# Designing a minibinder against RNA polymerase subunit sigma-24

The target is RNA polymerase subunit sigma-24 from candidate phyla bacteria, possibly just one domain of it: MQISEQKTIRRCQQGQLNEFGQLYDRYAEPIYRFIYYRTHHQPTAEDLTSSTFLKALEHFNNFDAGRGTFSAWLYRIARNTITDYYRTRKETVDIEDVWDLGTSTDLPRDLDLRHQLKQVSQYLALFPARDRDIILMRVWDELSYREISEIINCTEASCKMAFSRAIKKLRAQSTSLYLLLMLFKYAPLAG

The starting binder is a 64-residue miniprotein: SPENFSPEEYEKAEALAARIKDLLMSYLTSPKDAPVPFSERFAALINSIDPDDLDLYLRIMGSR

Computed backbone of the complex, before any changes:
Amino acid sequence: MQISEQKTIRRCQQGQLNEFGQLYDRYAEPIYRFIYYRTHHQPTAEDLTSSTFLKALEHFNNFDAGRGTFSAWLYRIARNTITDYYRTRKETVDIEDVWDLGTSTDLPRDLDLRHQLKQVSQYLALFPARDRDIILMRVWDELSYREISEIINCTEASCKMAFSRAIKKLRAQSTSLYLLLMLFKYAPLAG
Amino acid sequence: SPENFSPEEYEKAEALAARIKDLLMSYLTSPKDAPVPFSERFAALINSIDPDDLDLYLRIMGSR
Repeated sequence: MQISEQKTIRRCQQGQLNEFGQLYDRYAEPIYRFIYYRTHHQPTAEDLTSSTFLKALEHFNNFDAGRGTFSAWLYRIARNTITDYYRTRKETVDIEDVWDLGTSTDLPRDLDLRHQLKQVSQYLALFPARDRDIILMRVWDELSYREISEIINCTEASCKMAFSRAIKKLRAQSTSLYLLLMLFKYAPLAG
Repeated sequence: SPENFSPEEYEKAEALAARIKDLLMSYLTSPKDAPVPFSERFAALINSIDPDDLDLYLRIMGSR
């Protein structure tokens, strides 16, 4: 499986971009979930997911396997796409403002799950956006510290320290919310 | 980028970007009951593009 992906990536880099759809098939769902967790609005998440992959296709020759994994490279593009989207809106919005679970119709249909997601979001809102990103990338997106460091442009050591301190603080604030955060990734999302 | 592109070249690149994005969106927004798998639909689209036009597209959009 991973060997097949590396072969597909090499073929794309050699100009066979017709095979890029296989990478889209593999990563569309995880990238959509990453974006949805940060936008809470299905049409926005769909648009930004497709924009992320369009950018990946257009800049594909910039990917360097020696500097990181393809997945980390995609997540970096996704994160930048989210930032650029909010930066260019007529309403003034920064990344910290997007953590509001507002009026999105894409919230989980299960009322208990909707309340749990809101509780987790309010719990995480006590942290700066960067620390929230590190927590979510580690726990929900299951990214390595190396991958996270590549996505947010920090050192791996800095990422580990920030995550460790944030988790200790979260556990101390509420064991039940900490457990909810750690287990939420197994809950179904809308669709 | 030191390259300058004509308005016609920009228009061509933007039209191609729109076609590709529409296909990517269709994967996310529609039920998966199409008779042709997405990867085949994507390959067919890319293979249908004049190689010179694809190269132009990548040079324009990849520089942004």

The site is a helical surface of the target. It combines nonpolar and aromatic residues, including L17, F20, Y24, F53, L54 and L57, with polar ones such as N18, S50 and S51 and the acidic D25, E46, D47 and E58. Three binder helices lie against it.

All structures and binding outcomes here are computer predictions, not measurements. Each design is compared with the parent sequence, meaning the best one so far, from which it is made.

## Around target L17, Y24 and E58

Suppose the binder receives A to G at position 43, Y to L at position 57 and L to Y at position 58. What happens to its binding? It probably weakens a great deal, and the starting binder stays the parent.

In the parent, binder A43 rests on target N18. On the third helix, binder Y57 lies against target E58 and hydrogen bonds to it, while binder L58 meets target L17. The new design has no reliable predicted placement. Glycine can loosen a helix, leucine cannot make tyrosine's side-chain hydrogen bond, and a ring at 58 may crowd target L17. With all three changed together, the blame cannot be assigned.

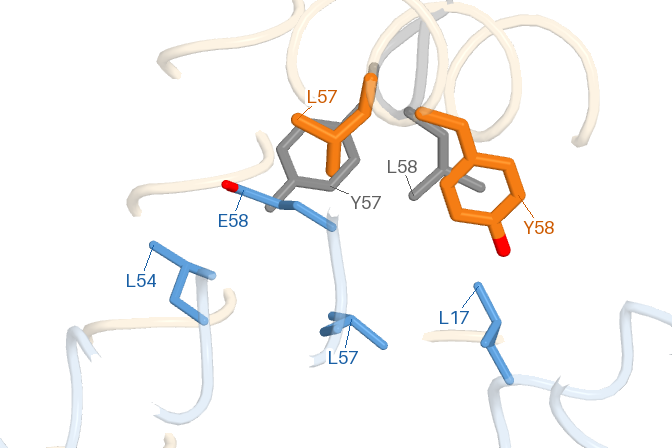
L to Y at position 58 and Y to L at position 57 are overlaid on the parent's pose near target L17, L54, L57 and E58, with old side chains gray, new ones orange and target residues blue. Only one of the repeated predictions is pictured each time, with dashes for its possible hydrogen bonds; the text follows the consensus of the predictions, so the two can differ.

Is L to R at position 24 likely to make the binder stickier toward the target? No, it is likely far less sticky, and the mutation is dropped.

Binder L24, on the first helix, nestles among target Y24, S50, F53 and L54, and also has a backbone hydrogen bond with that tyrosine. With arginine, the binder finds no convincing position. The probable reason is that a long, charged side chain is costly to bury in such a largely nonpolar hollow.

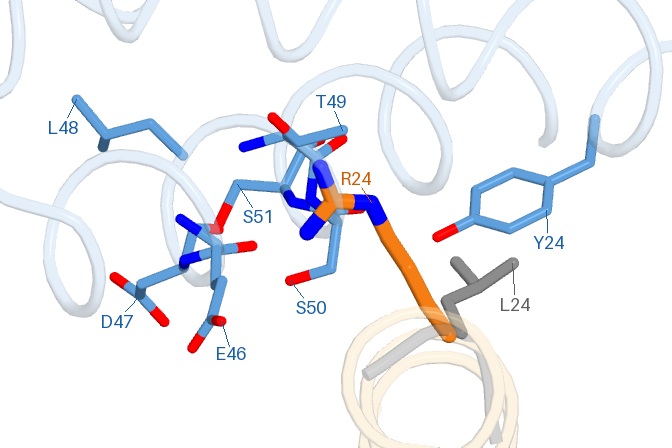
L to R at position 24 is overlaid on the parent's pose, with target Y24 and the stretch from E46 to S51.

Should M to L at position 61 be avoided? Yes, predicted binding drops sharply, so methionine stays.

Binder M61 reaches from the third helix to lie against target E58. Leucine is similarly nonpolar, yet the modelled complex becomes uncertain. That contact hardly explains so large a loss, though methionine's slender, flexible chain may fit where a branched one cannot.

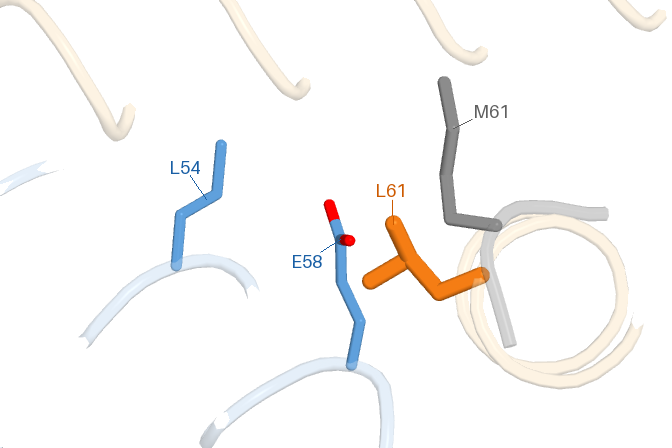
M to L at position 61 is overlaid on the parent's pose beside target L54 and E58.

## Along target E46 to E58

Should you expect K to S at position 21 to leave binding intact, or change it? Expect a change for the better. This design becomes the parent sequence.

Binder K21, on the first helix, forms a salt bridge with target D47, hydrogen bonds to S51 and leans on S50, S51 and L54. Serine gives up nearly all of this and only grazes target S50 and L54, so the contacts do not account for the gain. Perhaps holding a long lysine in place and stripping away its water costs more than its bonds return. A salt bridge in a model does not guarantee that a residue is helping.

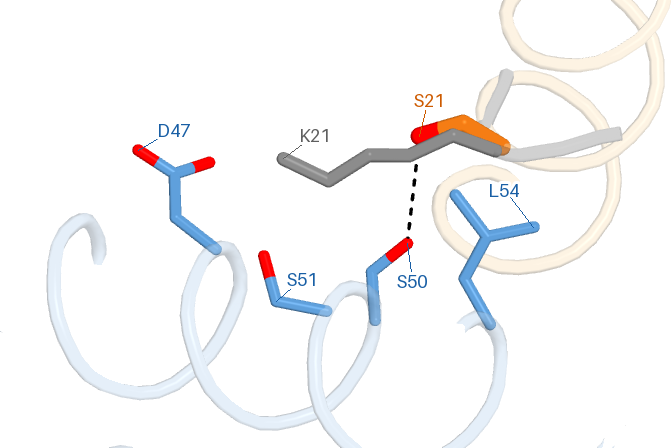
K to S at position 21 is shown with target D47, S50, S51 and L54.

Before M to I at position 61 goes on the order sheet, does it hurt binding? Yes, predicted binding suffers badly, and the parent is kept.

Binder methionine's contact with target E58 again gives way to a complex that cannot be modelled with confidence. Isoleucine branches even closer to the backbone than leucine does. Both results suggest that this position needs methionine's reach or flexibility, beyond simple greasiness.

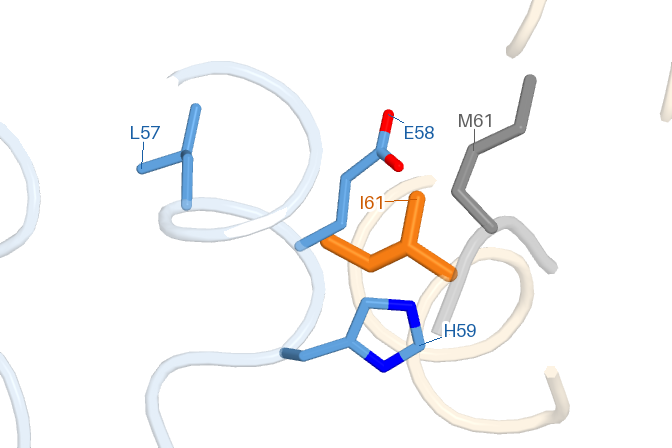
M to I at position 61 is overlaid on the parent's pose near target L57, E58 and H59.

Suppose M to H at position 25 is introduced into the binder. What happens? Probably little change in binding at all, and the mutation is not carried forward.

In the current parent, binder M25 lies over target E46 and S50. Histidine keeps both contacts and adds a hydrogen bond to target D47. This polar patch seems to accept either side chain, possibly because the new bond merely replaces bonds to water.

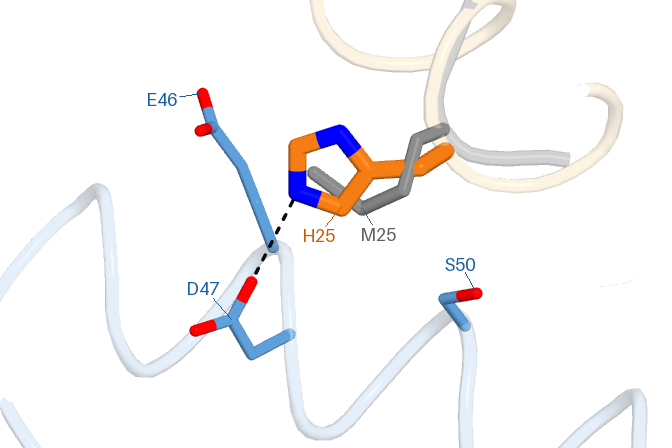
M to H at position 25 is shown with target E46, D47 and S50.

## Across target L17 to A28 and the nearby leucines

Is S to G at position 39 likely to make the binder stickier? No, it is likely much less sticky, so the parent keeps its serine.

Binder S39, on the second helix, touches target Q22. With glycine, the prediction no longer settles on a trustworthy arrangement. Removing the side chain takes away a small contact surface and frees the backbone, which may unsettle a helix that presents several interface residues.

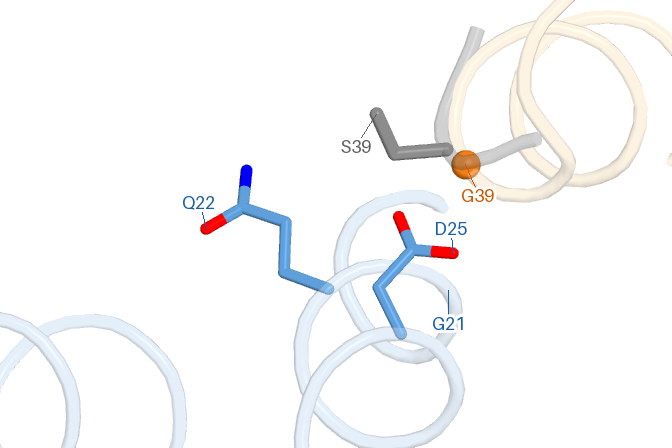
S to G at position 39 is shown with target G21, Q22 and D25.

Should Y to L at position 27 be avoided? Yes, computed binding falls steeply, and the mutation is set aside.

Binder Y27, on the first helix, lies against target Y24 and A28. The leucine design has no dependable docking. A broad aromatic ring probably covers this surface in a way that a shorter, branched side chain cannot.

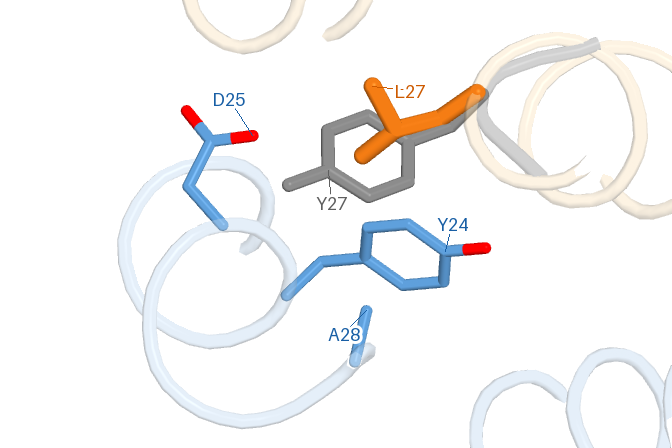
Y to L at position 27 is shown with target Y24, D25 and A28.

Should you expect I to A at position 20, I to M at position 46 and Y to I at position 57 to leave binding intact, or change it? Expect a large change for the worse. None is kept.

In the parent, binder I20 sits against target L54 and L57, binder I46 against target N18, and binder Y57 hydrogen bonds to target E58. After the mutations, the binder's placement is unclear. Alanine may leave a gap beside the leucines, methionine reshapes the contact at 46, and isoleucine lacks tyrosine's hydroxyl. Both designs that replace Y57 fare poorly, but neither tests it alone.

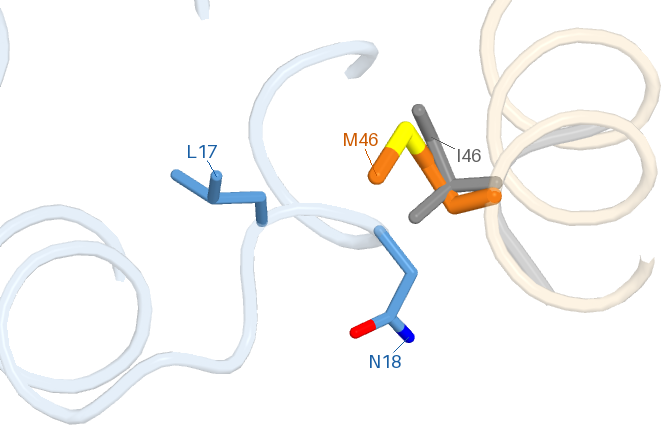
I to M at position 46 is overlaid on the parent's pose beside target L17 and N18.

Before ordering F to Y at position 42, I to T at position 46 and G to E at position 62, do they hurt binding? Yes, modelled binding suffers heavily, and the parent stands.

Binder F42 fits against target F20, G21 and L57, binder I46 meets target N18, and binder G62 just brushes target E58 and H59. No credible complex emerges with the replacements. Tyrosine and threonine put hydroxyls on previously nonpolar side chains, and glutamate brings negative charge near target E58. Any of these could be responsible.

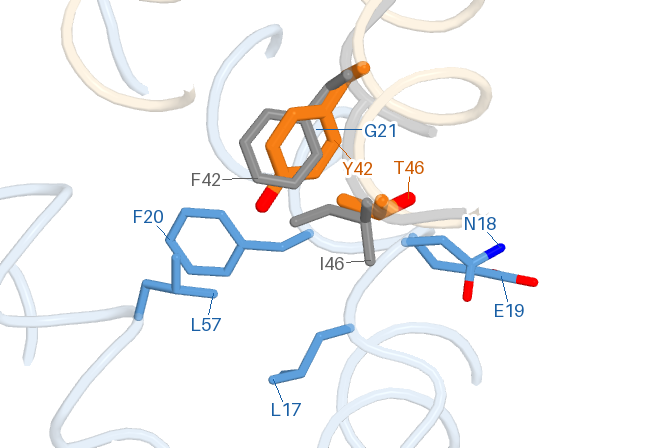
F to Y at position 42 and I to T at position 46 are overlaid on the parent's pose, with target L17 through G21 and L57.

Suppose A to F at position 43 is introduced. What happens to binding? It probably becomes far weaker, so alanine remains.

The methyl group of binder A43 sits against target N18, whereas the phenylalanine design cannot be placed with any assurance. The second helix likely passes too close to the target here to admit a ring.

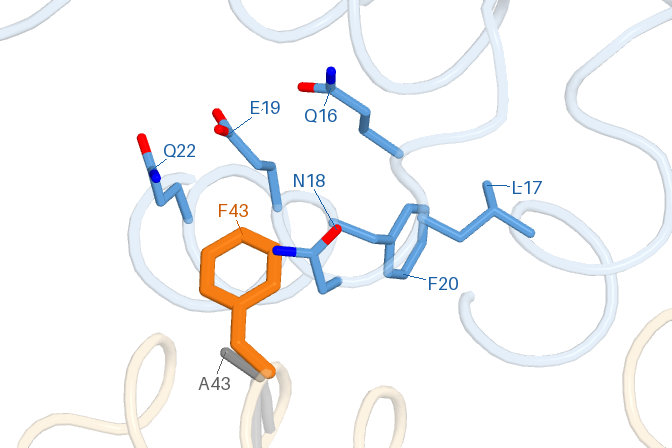
A to F at position 43 is overlaid on the parent's pose, with target Q16 through F20 and Q22.

Is F to E at position 38 likely to make the binder stickier? No, likely far less sticky, and the parent is unchanged.

Binder F38, on the second helix, covers target G21 and Y24. Glutamate leaves the binding geometry unresolved. It removes an aromatic face and puts a negative charge near target D25, and both effects plausibly count against it.

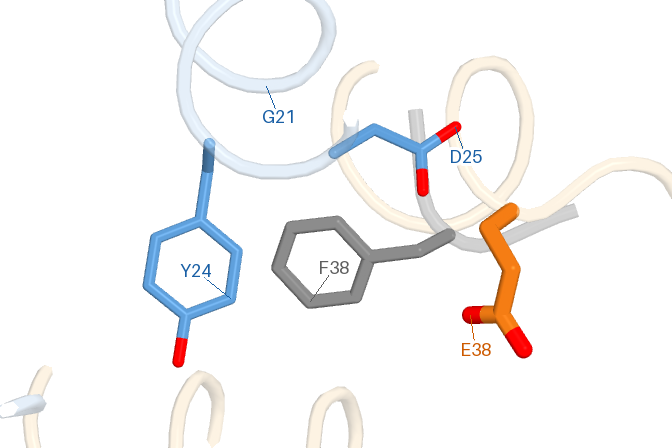
F to E at position 38 is overlaid on the parent's pose near target G21, Y24 and D25.

## Around target Y32, Q22 and L54

Should L to W at position 28 be avoided? No, it boosts predicted binding, and this design becomes the parent sequence.

Binder L28, on the first helix, contacts target E46 and T49. Tryptophan keeps both, extends to target A28, E29 and Y32, and hydrogen bonds to target Y24. Elsewhere, binder M25 regains a contact with target D47, and binder I46 with target L17. There appears to be spare room here, which suits a large ring system that also carries a hydrogen-bond donor.

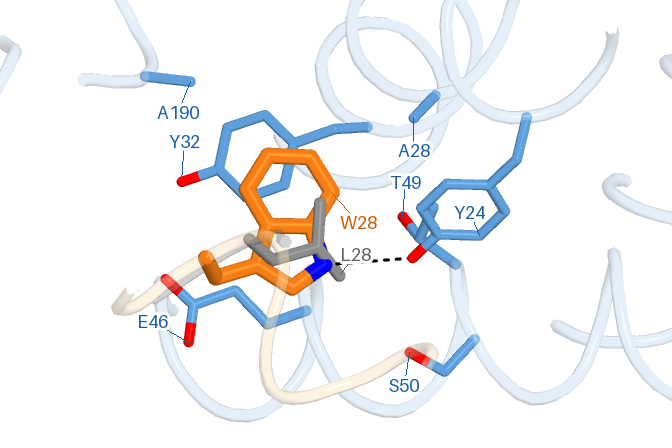
L to W at position 28 is shown with target Y24, A28, Y32, E46, T49, S50 and A190.

Should you expect R to A at position 19, S to H at position 21 and S to A at position 39 to leave binding intact, or change it? Expect a change for the better. All three pass into the new parent sequence.

Binder position 19 has no persistent target contact with either residue. At 21, serine barely reaches target L54, while histidine rests on both S50 and L54. At 39, alanine preserves the contact with target Q22. Histidine may supply useful surface without lysine's long, charged chain. Alanine favors a helix, which would fit its being accepted at 39 where glycine is not. No single mutation can take the credit.

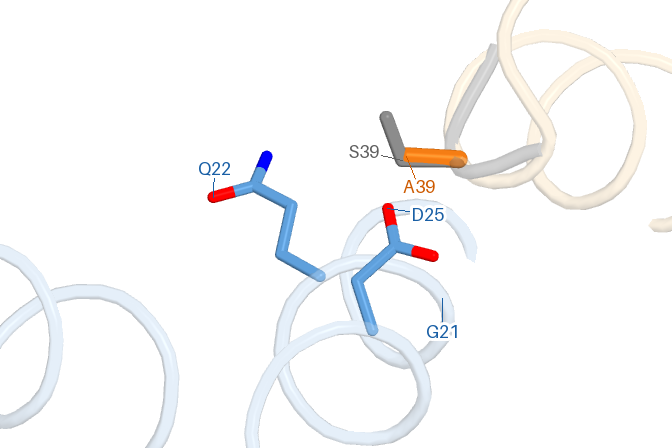
S to A at position 39 is shown with target G21, Q22 and D25.

Before A to P at position 17 goes on the order sheet, does it hurt binding? Yes, predicted binding suffers, and alanine is retained.

Binder A17 only skims target L54 and E58, and proline does the same, so the contacts offer no explanation. Proline lacks the backbone hydrogen that a helix uses for bonding, and it may distort the first helix just ahead of binder I20 and L24.

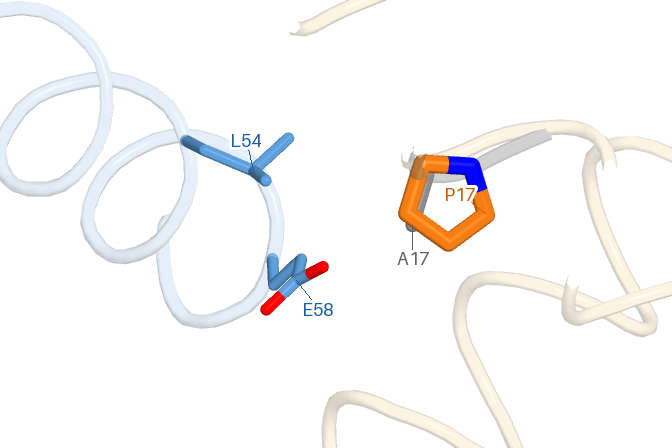
A to P at position 17 is shown with target L54 and E58.

## What this target wants from a binder

The best design overall has this sequence: SPENFSPEEYEKAEALAAAIHDLLMSYWTSPKDAPVPFAERFAALINSIDPDDLDLYLRIMGSR

Relative to the start, it carries R to A at position 19, K to H at position 21, L to W at position 28 and S to A at position 39. Its predicted binding is far better, and its interface is modelled with confidence.

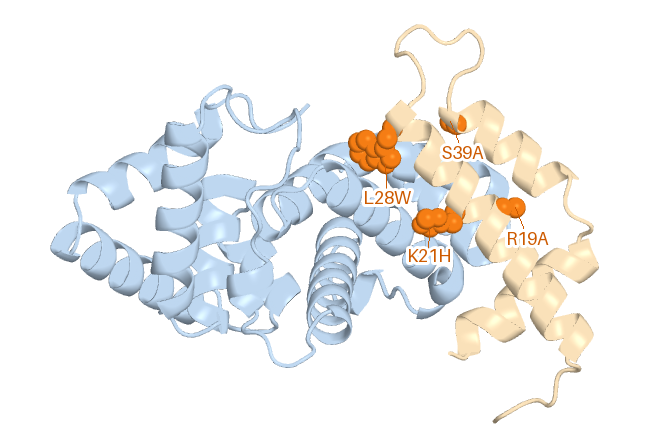
The whole final complex is shown with the target pale blue, the binder pale orange and the side chains that differ from the start as orange spheres.

The predictions favor nonpolar and aromatic coverage around target Y24: leucine at binder position 24, tyrosine at 27, phenylalanine at 38 and tryptophan at 28, reaching toward target Y32. They also favor methionine at binder 61, against target E58, and small side chains at 39 and 43, facing target Q22 and N18. Binder I20, F42, I46, Y57 and L58 complete the main contacts and are sensible to keep, although they are changed only in combinations.

Near target D47 and S50, extra polar bonds bring no evident predicted benefit. Serine is favored over lysine at binder 21, histidine there belongs to the best combination, and 25 accepts methionine or histidine.

The predictions argue against arginine at binder 24, glutamate at 38, leucine at 27, a bulky ring at 43, branched replacements at 61, and the helix-disrupting glycine at 39 and proline at 17.